The target was very short patch repair endonuclease from Eubacteriales.

Target sequence: MRYRKNYKKLPGTPDIAITKYRIAIFCDSEFFHGYNWEIKKQKLGHNREYWIKKIERNMARDRENNFKLIAMDWIPMHFWGQEIQKHTGECVQAVEDLIFELQMSQFDVMISGTRDYIEDIKL

Starting binder sequence: NRYKKVVDDFYKIYPKHKDIVEKQGLTKREAFQIYLRALRAYEKKDNIEDYFEDAVKKYKLYKELQ

Folding the sequences together gives this model.
């Protein structure tokens, strides 16, 4: 499977870009991207005002970059740094599961016709 | 079947967002594609319906900037 590292051609420069399936993968540092932000924000002490401004700006930028990617028909996926370090296999599995779903969706489109697909799935 | 659940969930929320989707000039099918991508992105940061609605509102703007 072909992929690109630090793909600067996309909003936010994803750490890994899987171009065949338009998957943009981001490895987010917990501190700089606001992991558990409501609690972490209250516990900031040293240079509090500077760090609140910086982290909230990063979170807003992440959100806007996700919307830009969606408008390019890309799928942004974000993993926390600790998820990657402690649960590498689960992160890889999540990406592989997404690829499988995309492959199945493409197959369903080719066979069933996409216009009626959403309208006909009512149980 | 995970895909069927995603489709069912979309049908449950789409009526609440139909007006904004149509106001943006998007089809129901286009909105579903935006929803699929929003599902992958939202888990870390937001409520899915709010996230989806914002993605819809910004879709044409960001598409034109590319």
């Amino acid at each position: 499977m072909r992929y690109r590292k630090n793909y600067k051609k996309l909003p936010g420069t994803p750490d890994i870009a899987i171009t065949k399936y338009r998957i943009a993968i981001f490895c987010d540092s917990e501190f700089f991207h606001g992991y558990n932000w409501e609690i972490k924000k209250q516990k900031l002490g040293h240079n509090r005002e500077y760090w609140i401004k910086k982290i909230e700006r990063n979170m807003a930028r992440d959100r806007e970059n996700n919307f830009k990617l969606i408008a390019m028909d890309w799928i942004p996926m974000h993993f926390w740094g600790q998820e990657i370090q402690k649960h590498t296999g689960e992160c890889v599995q999540a990406v592989e599961d997404l690829i499988f779903e995309l492959q199945m969706s493409q197959f369903d489109v080719m066979i069933s016709g996409t216009r009626d697909y959403i309208e006909d799935i009512k149980l | 079947n995970r895909y069927k659940k995603v489709v069912d969930d979309f049908y449950k929320i789409y009526p609440k967002h139909k007006d904004i989707v149509e106001k943006q000039g998007l089809t129901k099918r286009e909105a579903f594609q935006i929803y699929l991508r929003a599902l992958r992105a939202y888990e870390k940061k937001d409520n899915i319906e709010d996230y989806f609605e914002d993605a819809v509102k910004k879709y044409k703007l960001y598409k034109e900037l590319q």

All structures and binding effects described here were computed, not measured.

The first trial changed the binder's valine 7 to leucine and alanine 41 to isoleucine. With these mutations in place, the target was predicted to be engaged far worse than by the parent sequence, the best design so far. Val7, in helix 1, had made no steady contact, whereas Ala41, in helix 2, had rested against the target's Asn66 and Pro76. No reliable pose emerged, perhaps because isoleucine crowded a space suited to a methyl group.

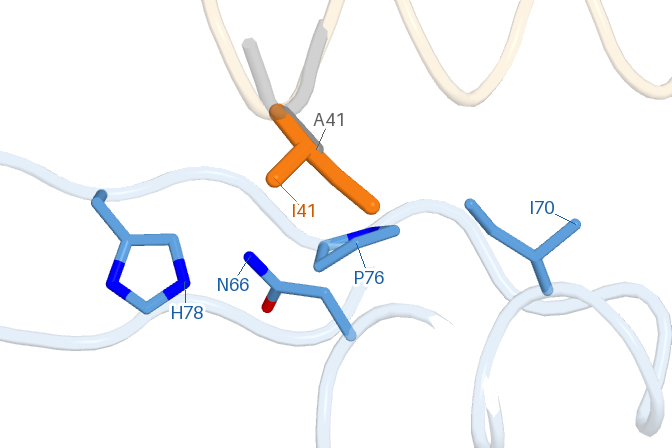
Alanine 41 to isoleucine, overlaid on the parent pose near target Asn66 and Pro76, with the old side chain gray, the new one orange and target residues blue. These views use one predicted model apiece and draw its polar contacts as dashes; the text follows the consensus of the predictions, so the two can differ.

Trial 2 changed tyrosine 3 to alanine, aspartate 50 to histidine and lysine 58 to glutamine. The predicted effect on binding, judged against the parent sequence, was a large reduction. Tyr3 and Asp50 had only grazed the target, but Lys58, in helix 3, had lain against target Phe67 and formed a salt bridge with Glu64. Neutral glutamine could not supply that charge, which may help explain why no dependable pose was found.

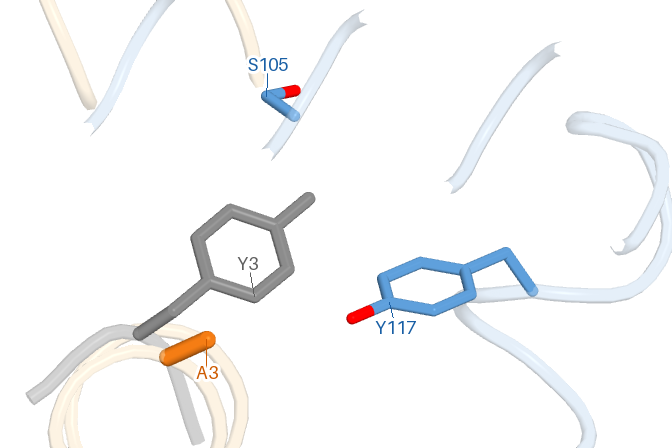
Tyrosine 3 to alanine, overlaid on the parent pose near target Ser105 and Tyr117.

Trial 3 changed aspartate 8 to phenylalanine, tyrosine 11 to alanine and arginine 40 to leucine. The models suggested that this variant may well bind about as tightly as the parent sequence, which was retained. Position 8 stayed free of steady contacts, and Ala11 gave up tyrosine's packing and backbone hydrogen bonds with target Ile118 and Glu119. Leu40, in helix 2, lost the salt bridge to target Glu101 but still met Ile75 and Leu98. The pose shifted, and binder Asp46 parted from target Arg63. The contacts did not explain why these losses were tolerated.

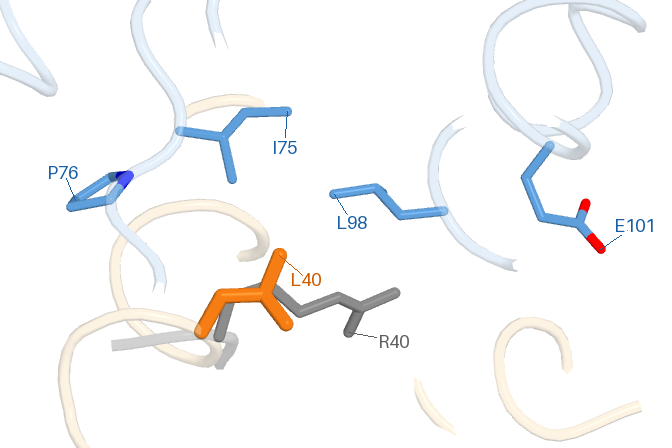
Arginine 40 to leucine, with target Ile75, Leu98 and Glu101.

Trial 4 combined arginine 40 to leucine with lysine 58 to histidine. The target was predicted to be engaged worse than by the parent sequence. Leu40 behaved as before, while the shorter, largely neutral His58 lost the bridge to target Glu64 and scarcely reached Phe67. The binder shifted, trading contacts around target Arg63, Asn66 and Ile75 for others at Phe107 and Gly113. Because Leu40 had been tolerated in different company, His58 seemed the likelier cause.

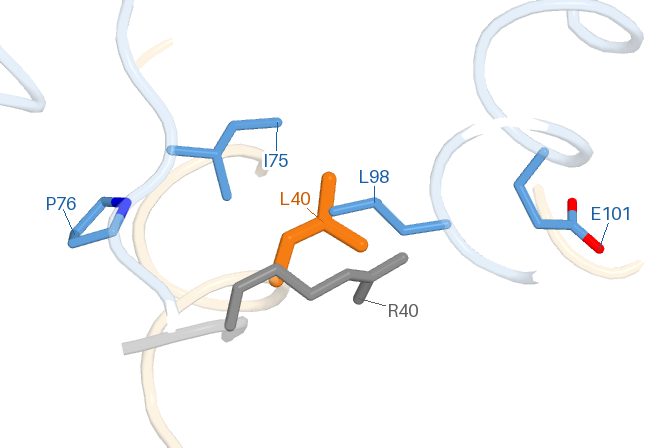
Arginine 40 to leucine, beside target Ile75, Pro76, Leu98 and Glu101.

Trial 5 changed isoleucine 20 to glutamate and aspartate 54 to glutamate. The computed effect on binding was an improvement, and both mutations entered the parent sequence. Position 20, in helix 1, made no steady contact in either form. Glu54, in helix 3, preserved the salt bridge to target Arg63 and the packing on Phe67, although it approached the like-charged Glu64. Glutamate's longer reach and stronger helix preference may have helped, but the contacts showed no obvious gain.

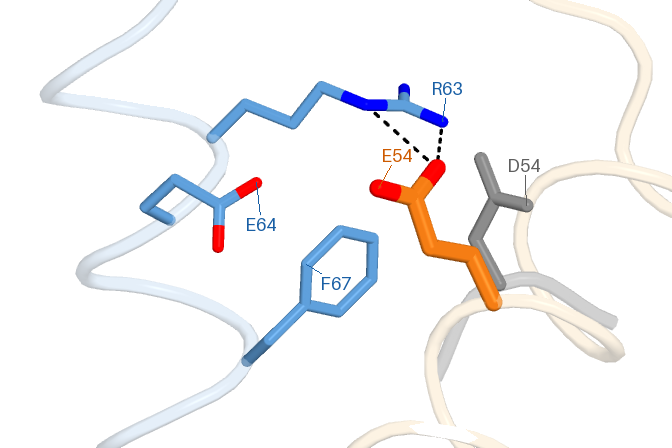
Aspartate 54 to glutamate, with target Arg63, Glu64 and Phe67.

Trial 6 changed aspartate 46 to tryptophan and tyrosine 62 to lysine. This variant was expected to bind far less tightly than the parent sequence. Asp46, in a loop, had paired with target Arg63, while Tyr62, in helix 3, had hydrogen-bonded to target Glu64 and covered Phe67 and Lys68. Removing both the charge and the ring plausibly undermined the fit to this target helix, and the pose became uncertain.

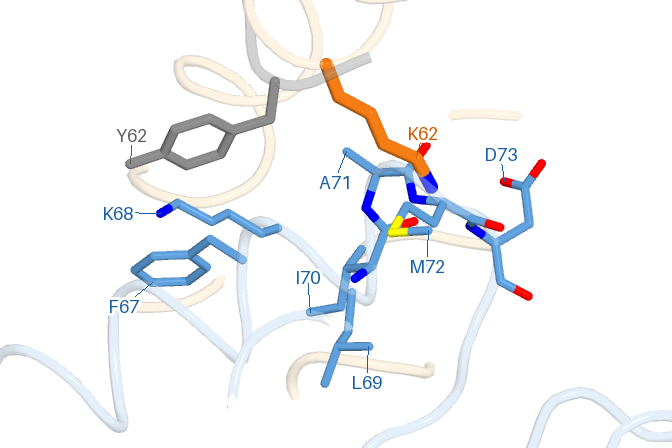
Tyrosine 62 to lysine, overlaid on the parent pose beside target Phe67 through Asp73.

Trial 7 changed alanine 41 to methionine and lysine 63 to aspartate. Predicted engagement was far worse than with the parent sequence, and no trustworthy pose was obtained. Methionine again put bulk against target Asn66 and Pro76. Binder Lys63, in helix 3, had bonded to the backbone of target Ala71 and paired with Asp73, which aspartate would tend to repel. Either mutation could have been responsible.

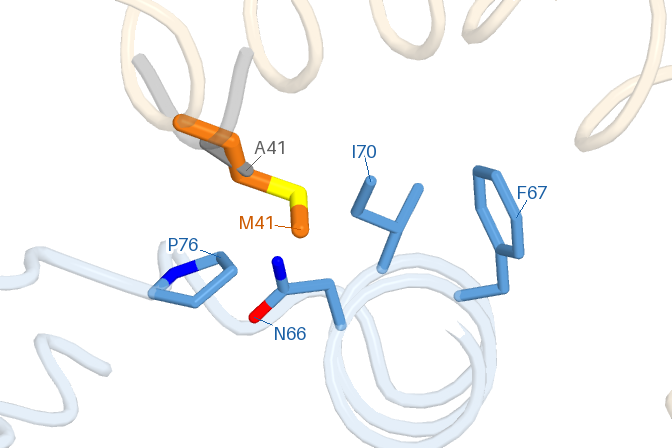
Alanine 41 to methionine, overlaid on the parent pose near target Asn66, Phe67, Ile70 and Pro76.

Trial 8 changed glutamine 33 to methionine, arginine 40 to asparagine and aspartate 46 to glutamate. The predicted effect was an improvement over the parent sequence, so all three were carried forward. Met33, in helix 2, newly brushed target Leu102 and Ser105. Asn40 still packed against Ile75 and Leu98 without bridging to Glu101, and Glu46 kept the pairing with Arg63. Binder Arg37 exchanged a backbone hydrogen bond to target Asp73 for a salt bridge. That pairing may have helped, though no single mutation could be credited.

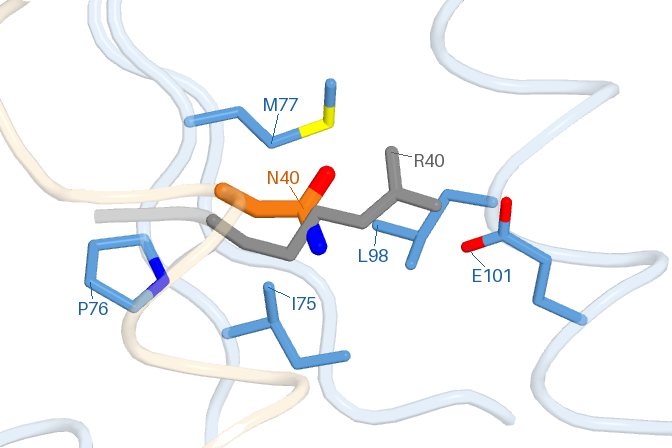
Arginine 40 to asparagine, with target Ile75, Met77, Leu98 and Glu101.

Trial 9 changed histidine 17 to lysine and tyrosine 42 to lysine. This variant was modelled as binding far less tightly than the parent sequence, with no convincing pose. Neither His17, in helix 1, nor Tyr42, in a loop, had steadily touched the target. The contacts therefore offered no explanation, although the rings may have supported the binder's own fold.

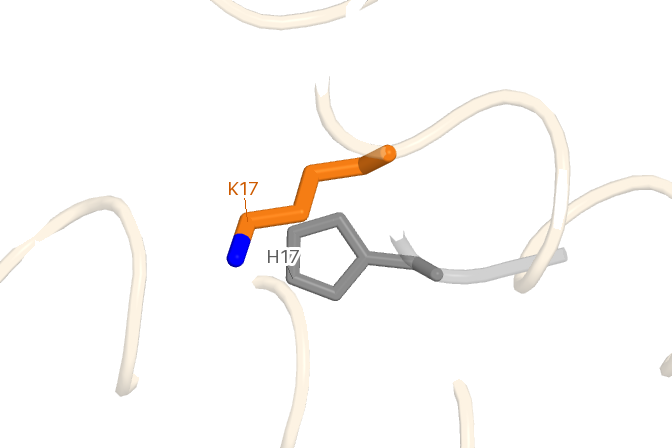
Histidine 17 to lysine, with no target residue near enough to be drawn.

Trial 10 changed valine 6 to isoleucine, valine 7 to lysine and asparagine 47 to serine. The target was predicted to be engaged worse than by the parent sequence. Ile6 lost a faint contact with target Glu101, Lys7 grazed Asp120, and loop position 47 remained uninvolved. Binder Arg37 regained its backbone bond, but Tyr3 lost its packing on target Glu101 and Met104 and its hydrogen bond to Asp108, suggesting that helix 1 was less well seated.

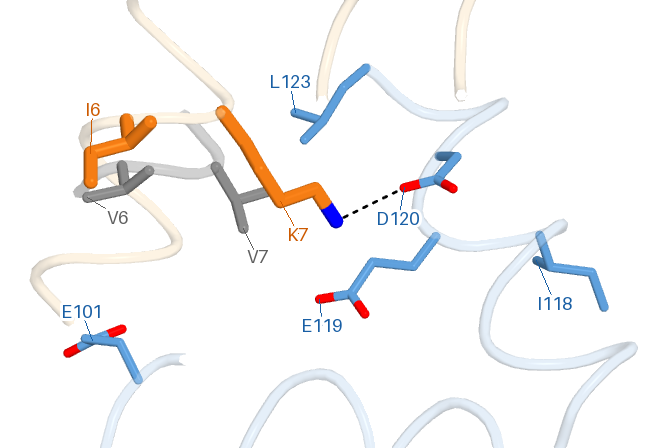
Valine 6 to isoleucine and valine 7 to lysine, with target Glu101, Ile118 and Asp120.

Trial 11 changed tyrosine 3 to methionine and arginine 37 to glutamine. The computed effect on binding was a large reduction. In the parent sequence, Tyr3 had spanned target Glu101, Met104, Ser105 and Asp108, while Arg37 had stretched along Ile70, Trp74 and Ile75 and paired with Asp73. The variant adopted another pose, with Met3 on target Asp97 and Leu98, and Gln37 on Asn66 and Pro76. Tyrosine's ring and hydroxyl, arginine's reach and charge, or both may have fixed the original placement.

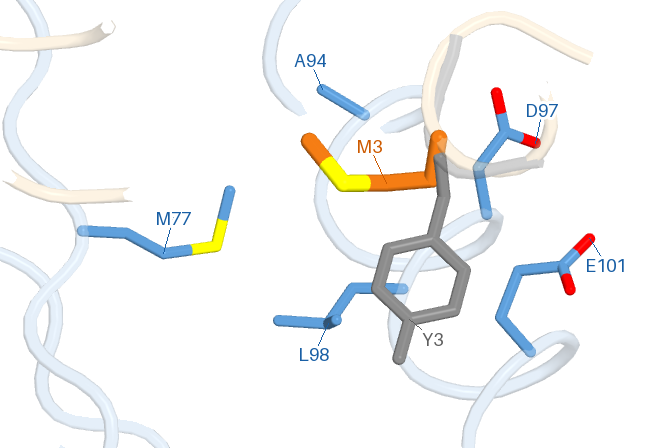
Tyrosine 3 to methionine near target Asp97 and Leu98, with the old binder overlaid on the new pose.

Trial 12 changed valine 7 to lysine and lysine 45 to glycine. The models indicated that this variant may well bind less tightly than the parent sequence. Lys7 gained a salt bridge to target Asp108, while Gly45 lost a light touch on target Met59 and probably loosened its loop. An added charge pair evidently did not guarantee a gain.

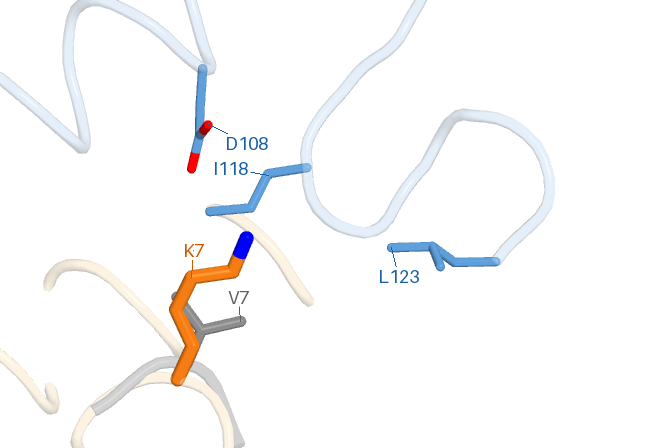
Valine 7 to lysine, with target Asp108, Ile118 and Leu123.

Trial 13 changed aspartate 8 to isoleucine, tyrosine 11 to glutamate and lysine 63 to tyrosine. Predicted engagement was far worse than with the parent sequence. Ile8 lost a marginal contact with target Leu123, and Glu11 left Ile118, merely skimming Ile111. Tyr63 gave up lysine's bonds to target Ala71 and Asp73, and binder Tyr3 lost Met104 and Asp108. Both terminal helices thus appeared less securely held.

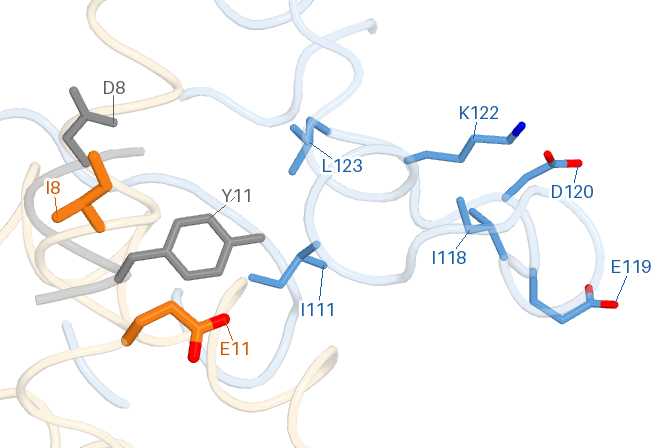
Aspartate 8 to isoleucine and tyrosine 11 to glutamate, with target Ile111, Ile118 and Leu123.

Trial 14 changed tyrosine 11 to leucine, proline 15 to glutamate and glutamate 54 to aspartate. The predicted effect on binding was a large reduction. Leu11 no longer reached target Ile118, position 15 stayed clear of the target, and Asp54 retained Arg63 and Phe67. Since Ala11 had been tolerated in trial 3, the lost packing was an incomplete explanation. Replacing proline in helix 1 or shortening residue 54 may also have mattered.

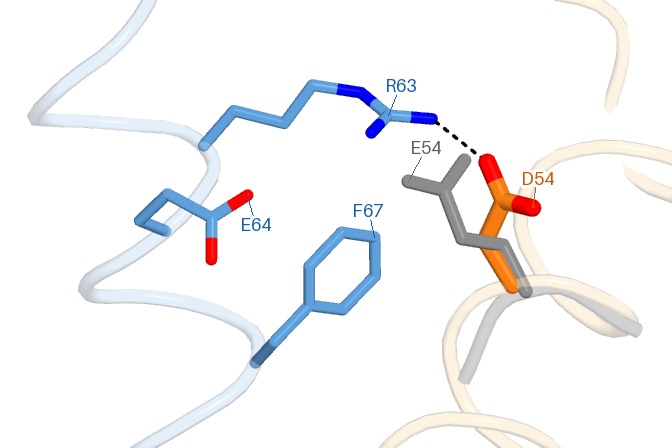
Glutamate 54 to aspartate, with target Arg63, Glu64 and Phe67.

Trial 15 changed only valine 6 to isoleucine and valine 7 to lysine. This variant was expected to bind less tightly than the parent sequence. Ile6 grazed target Glu101 as valine had, and Lys7 again bridged to Asp108. Lys7 was common to trials 10, 12 and 15, which pointed to a cost of replacing this valine that the contacts did not reveal.

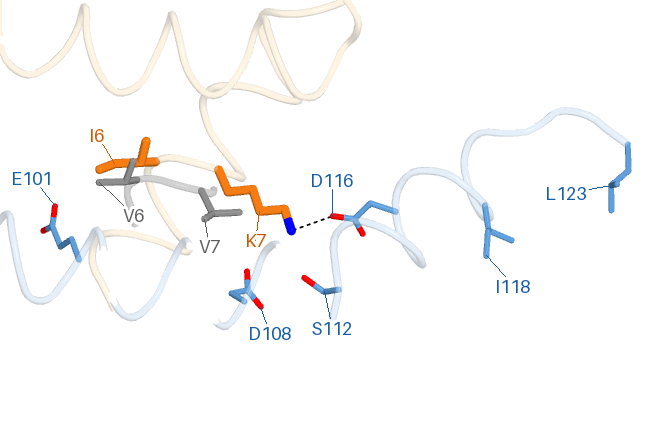
Valine 6 to isoleucine and valine 7 to lysine, with target Glu101, Asp108 and Ile118.

Trial 16 changed tyrosine 11 to phenylalanine, arginine 37 to lysine and tyrosine 59 to tryptophan. The target was predicted to be engaged far worse than by the parent sequence. In a different pose, Phe11 moved from target Ile118 to Glu101 and Leu102, and Lys37 kept only Ile70. Trp59, in helix 3, lost tyrosine's packing on target Ile70 and Ala71 and its hydrogen bond to Asp73. Chemical similarity was apparently insufficient where shape and hydrogen-bond geometry mattered.

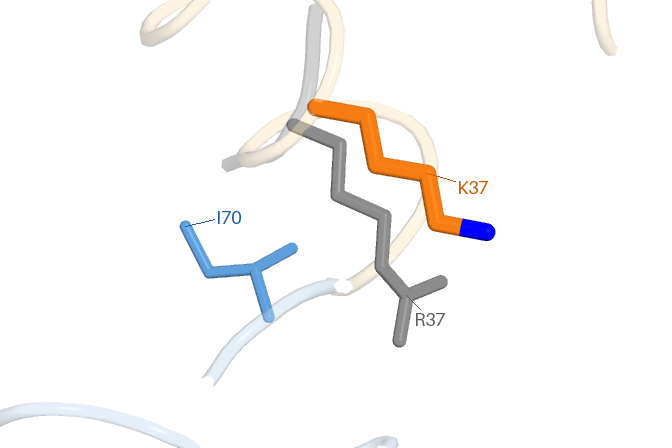
Arginine 37 to lysine near target Ile70, with the old binder overlaid on the new pose.

Trial 17 changed tyrosine 3 to arginine and glutamate 54 to arginine. The computed effect on binding was a large reduction. Arg3 retained only target Ser105, while Arg54 still lay on Phe67 but brought positive charge beside Arg63. The pose shifted and binder Glu46 also lost Arg63, consistent with repulsion replacing attraction there.

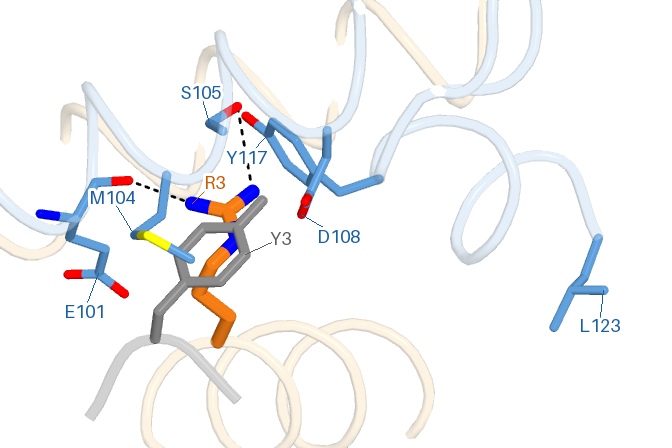
Tyrosine 3 to arginine, with target Glu101, Met104, Ser105 and Asp108.

Trial 18 changed tyrosine 51 to leucine and glutamate 54 to tyrosine. This variant was modelled as binding far less tightly than the parent sequence. Tyr51, in helix 3, had packed on target Phe67 and hydrogen-bonded to Asn66. Leucine lacked that hydroxyl and Tyr54 lacked the charge to pair with Arg63, which may explain the absence of a reliable pose.

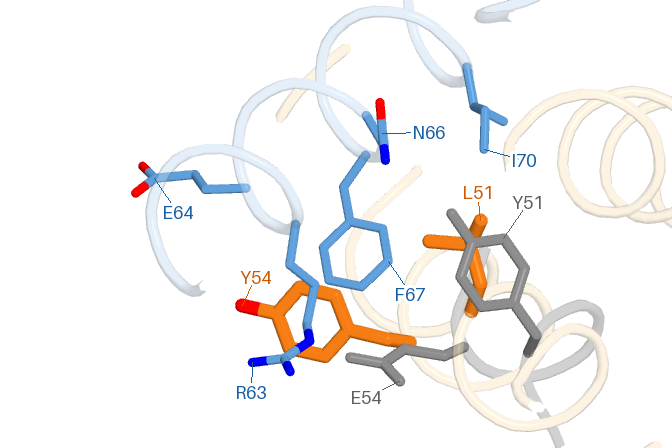
Tyrosine 51 to leucine and glutamate 54 to tyrosine, overlaid on the parent pose near target Arg63, Asn66 and Phe67.

Trial 19 changed lysine 4 to arginine and lysine 58 to glutamine. Predicted engagement was far worse than with the parent sequence. Position 4, in helix 1, made no steady contact either way. Gln58 stayed on target Phe67 but lost Glu64, and binder Glu54 lost its bridge to Arg63. Lys58 therefore seemed to support a network of alternating charges, in keeping with trials 2 and 4.

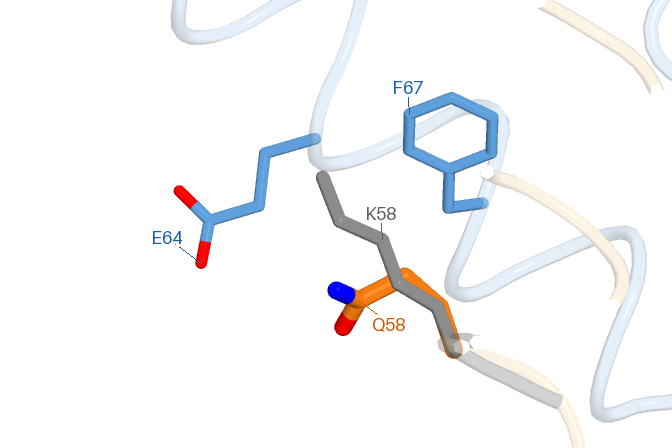
Lysine 58 to glutamine, with target Glu64 and Phe67.

The best design came from trial 8 and carried Glu20, Met33, Asn40, Glu46 and Glu54. It was predicted to bind far better than the starting binder, with a confidently modelled interface.

Final binder sequence: NRYKKVVDDFYKIYPKHKDEVEKQGLTKREAFMIYLRALNAYEKKENIEDYFEEAVKKYKLYKELQ

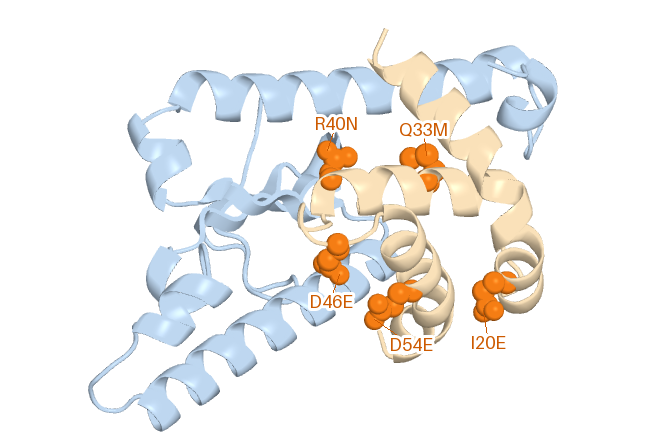
The final complex, with the target pale blue, the binder pale orange and side chains that differ from the start as orange spheres.

The predictions favored a binder that covered target Phe67 and Ile70 with helices 2 and 3 and matched the surrounding charges. On the binder, this meant acidic residues at 46 and 54 facing target Arg63, lysine at 58 facing Glu64, and Arg37 and Lys63 facing Asp73. Binder tyrosines 51, 59 and 62 combined packing with hydrogen bonds, as did Tyr3 beside target Met104 and Asp108. Position 41 appeared to need a small side chain, whereas position 40 could meet target Ile75 and Leu98 without a charge.

Although mutations were always tested in combination, the predictions argued against enlarging binder Ala41, removing or reversing the paired charges, replacing those tyrosines, or placing lysine at position 7. They also favored caution with His17 and Tyr42, which lay outside the interface.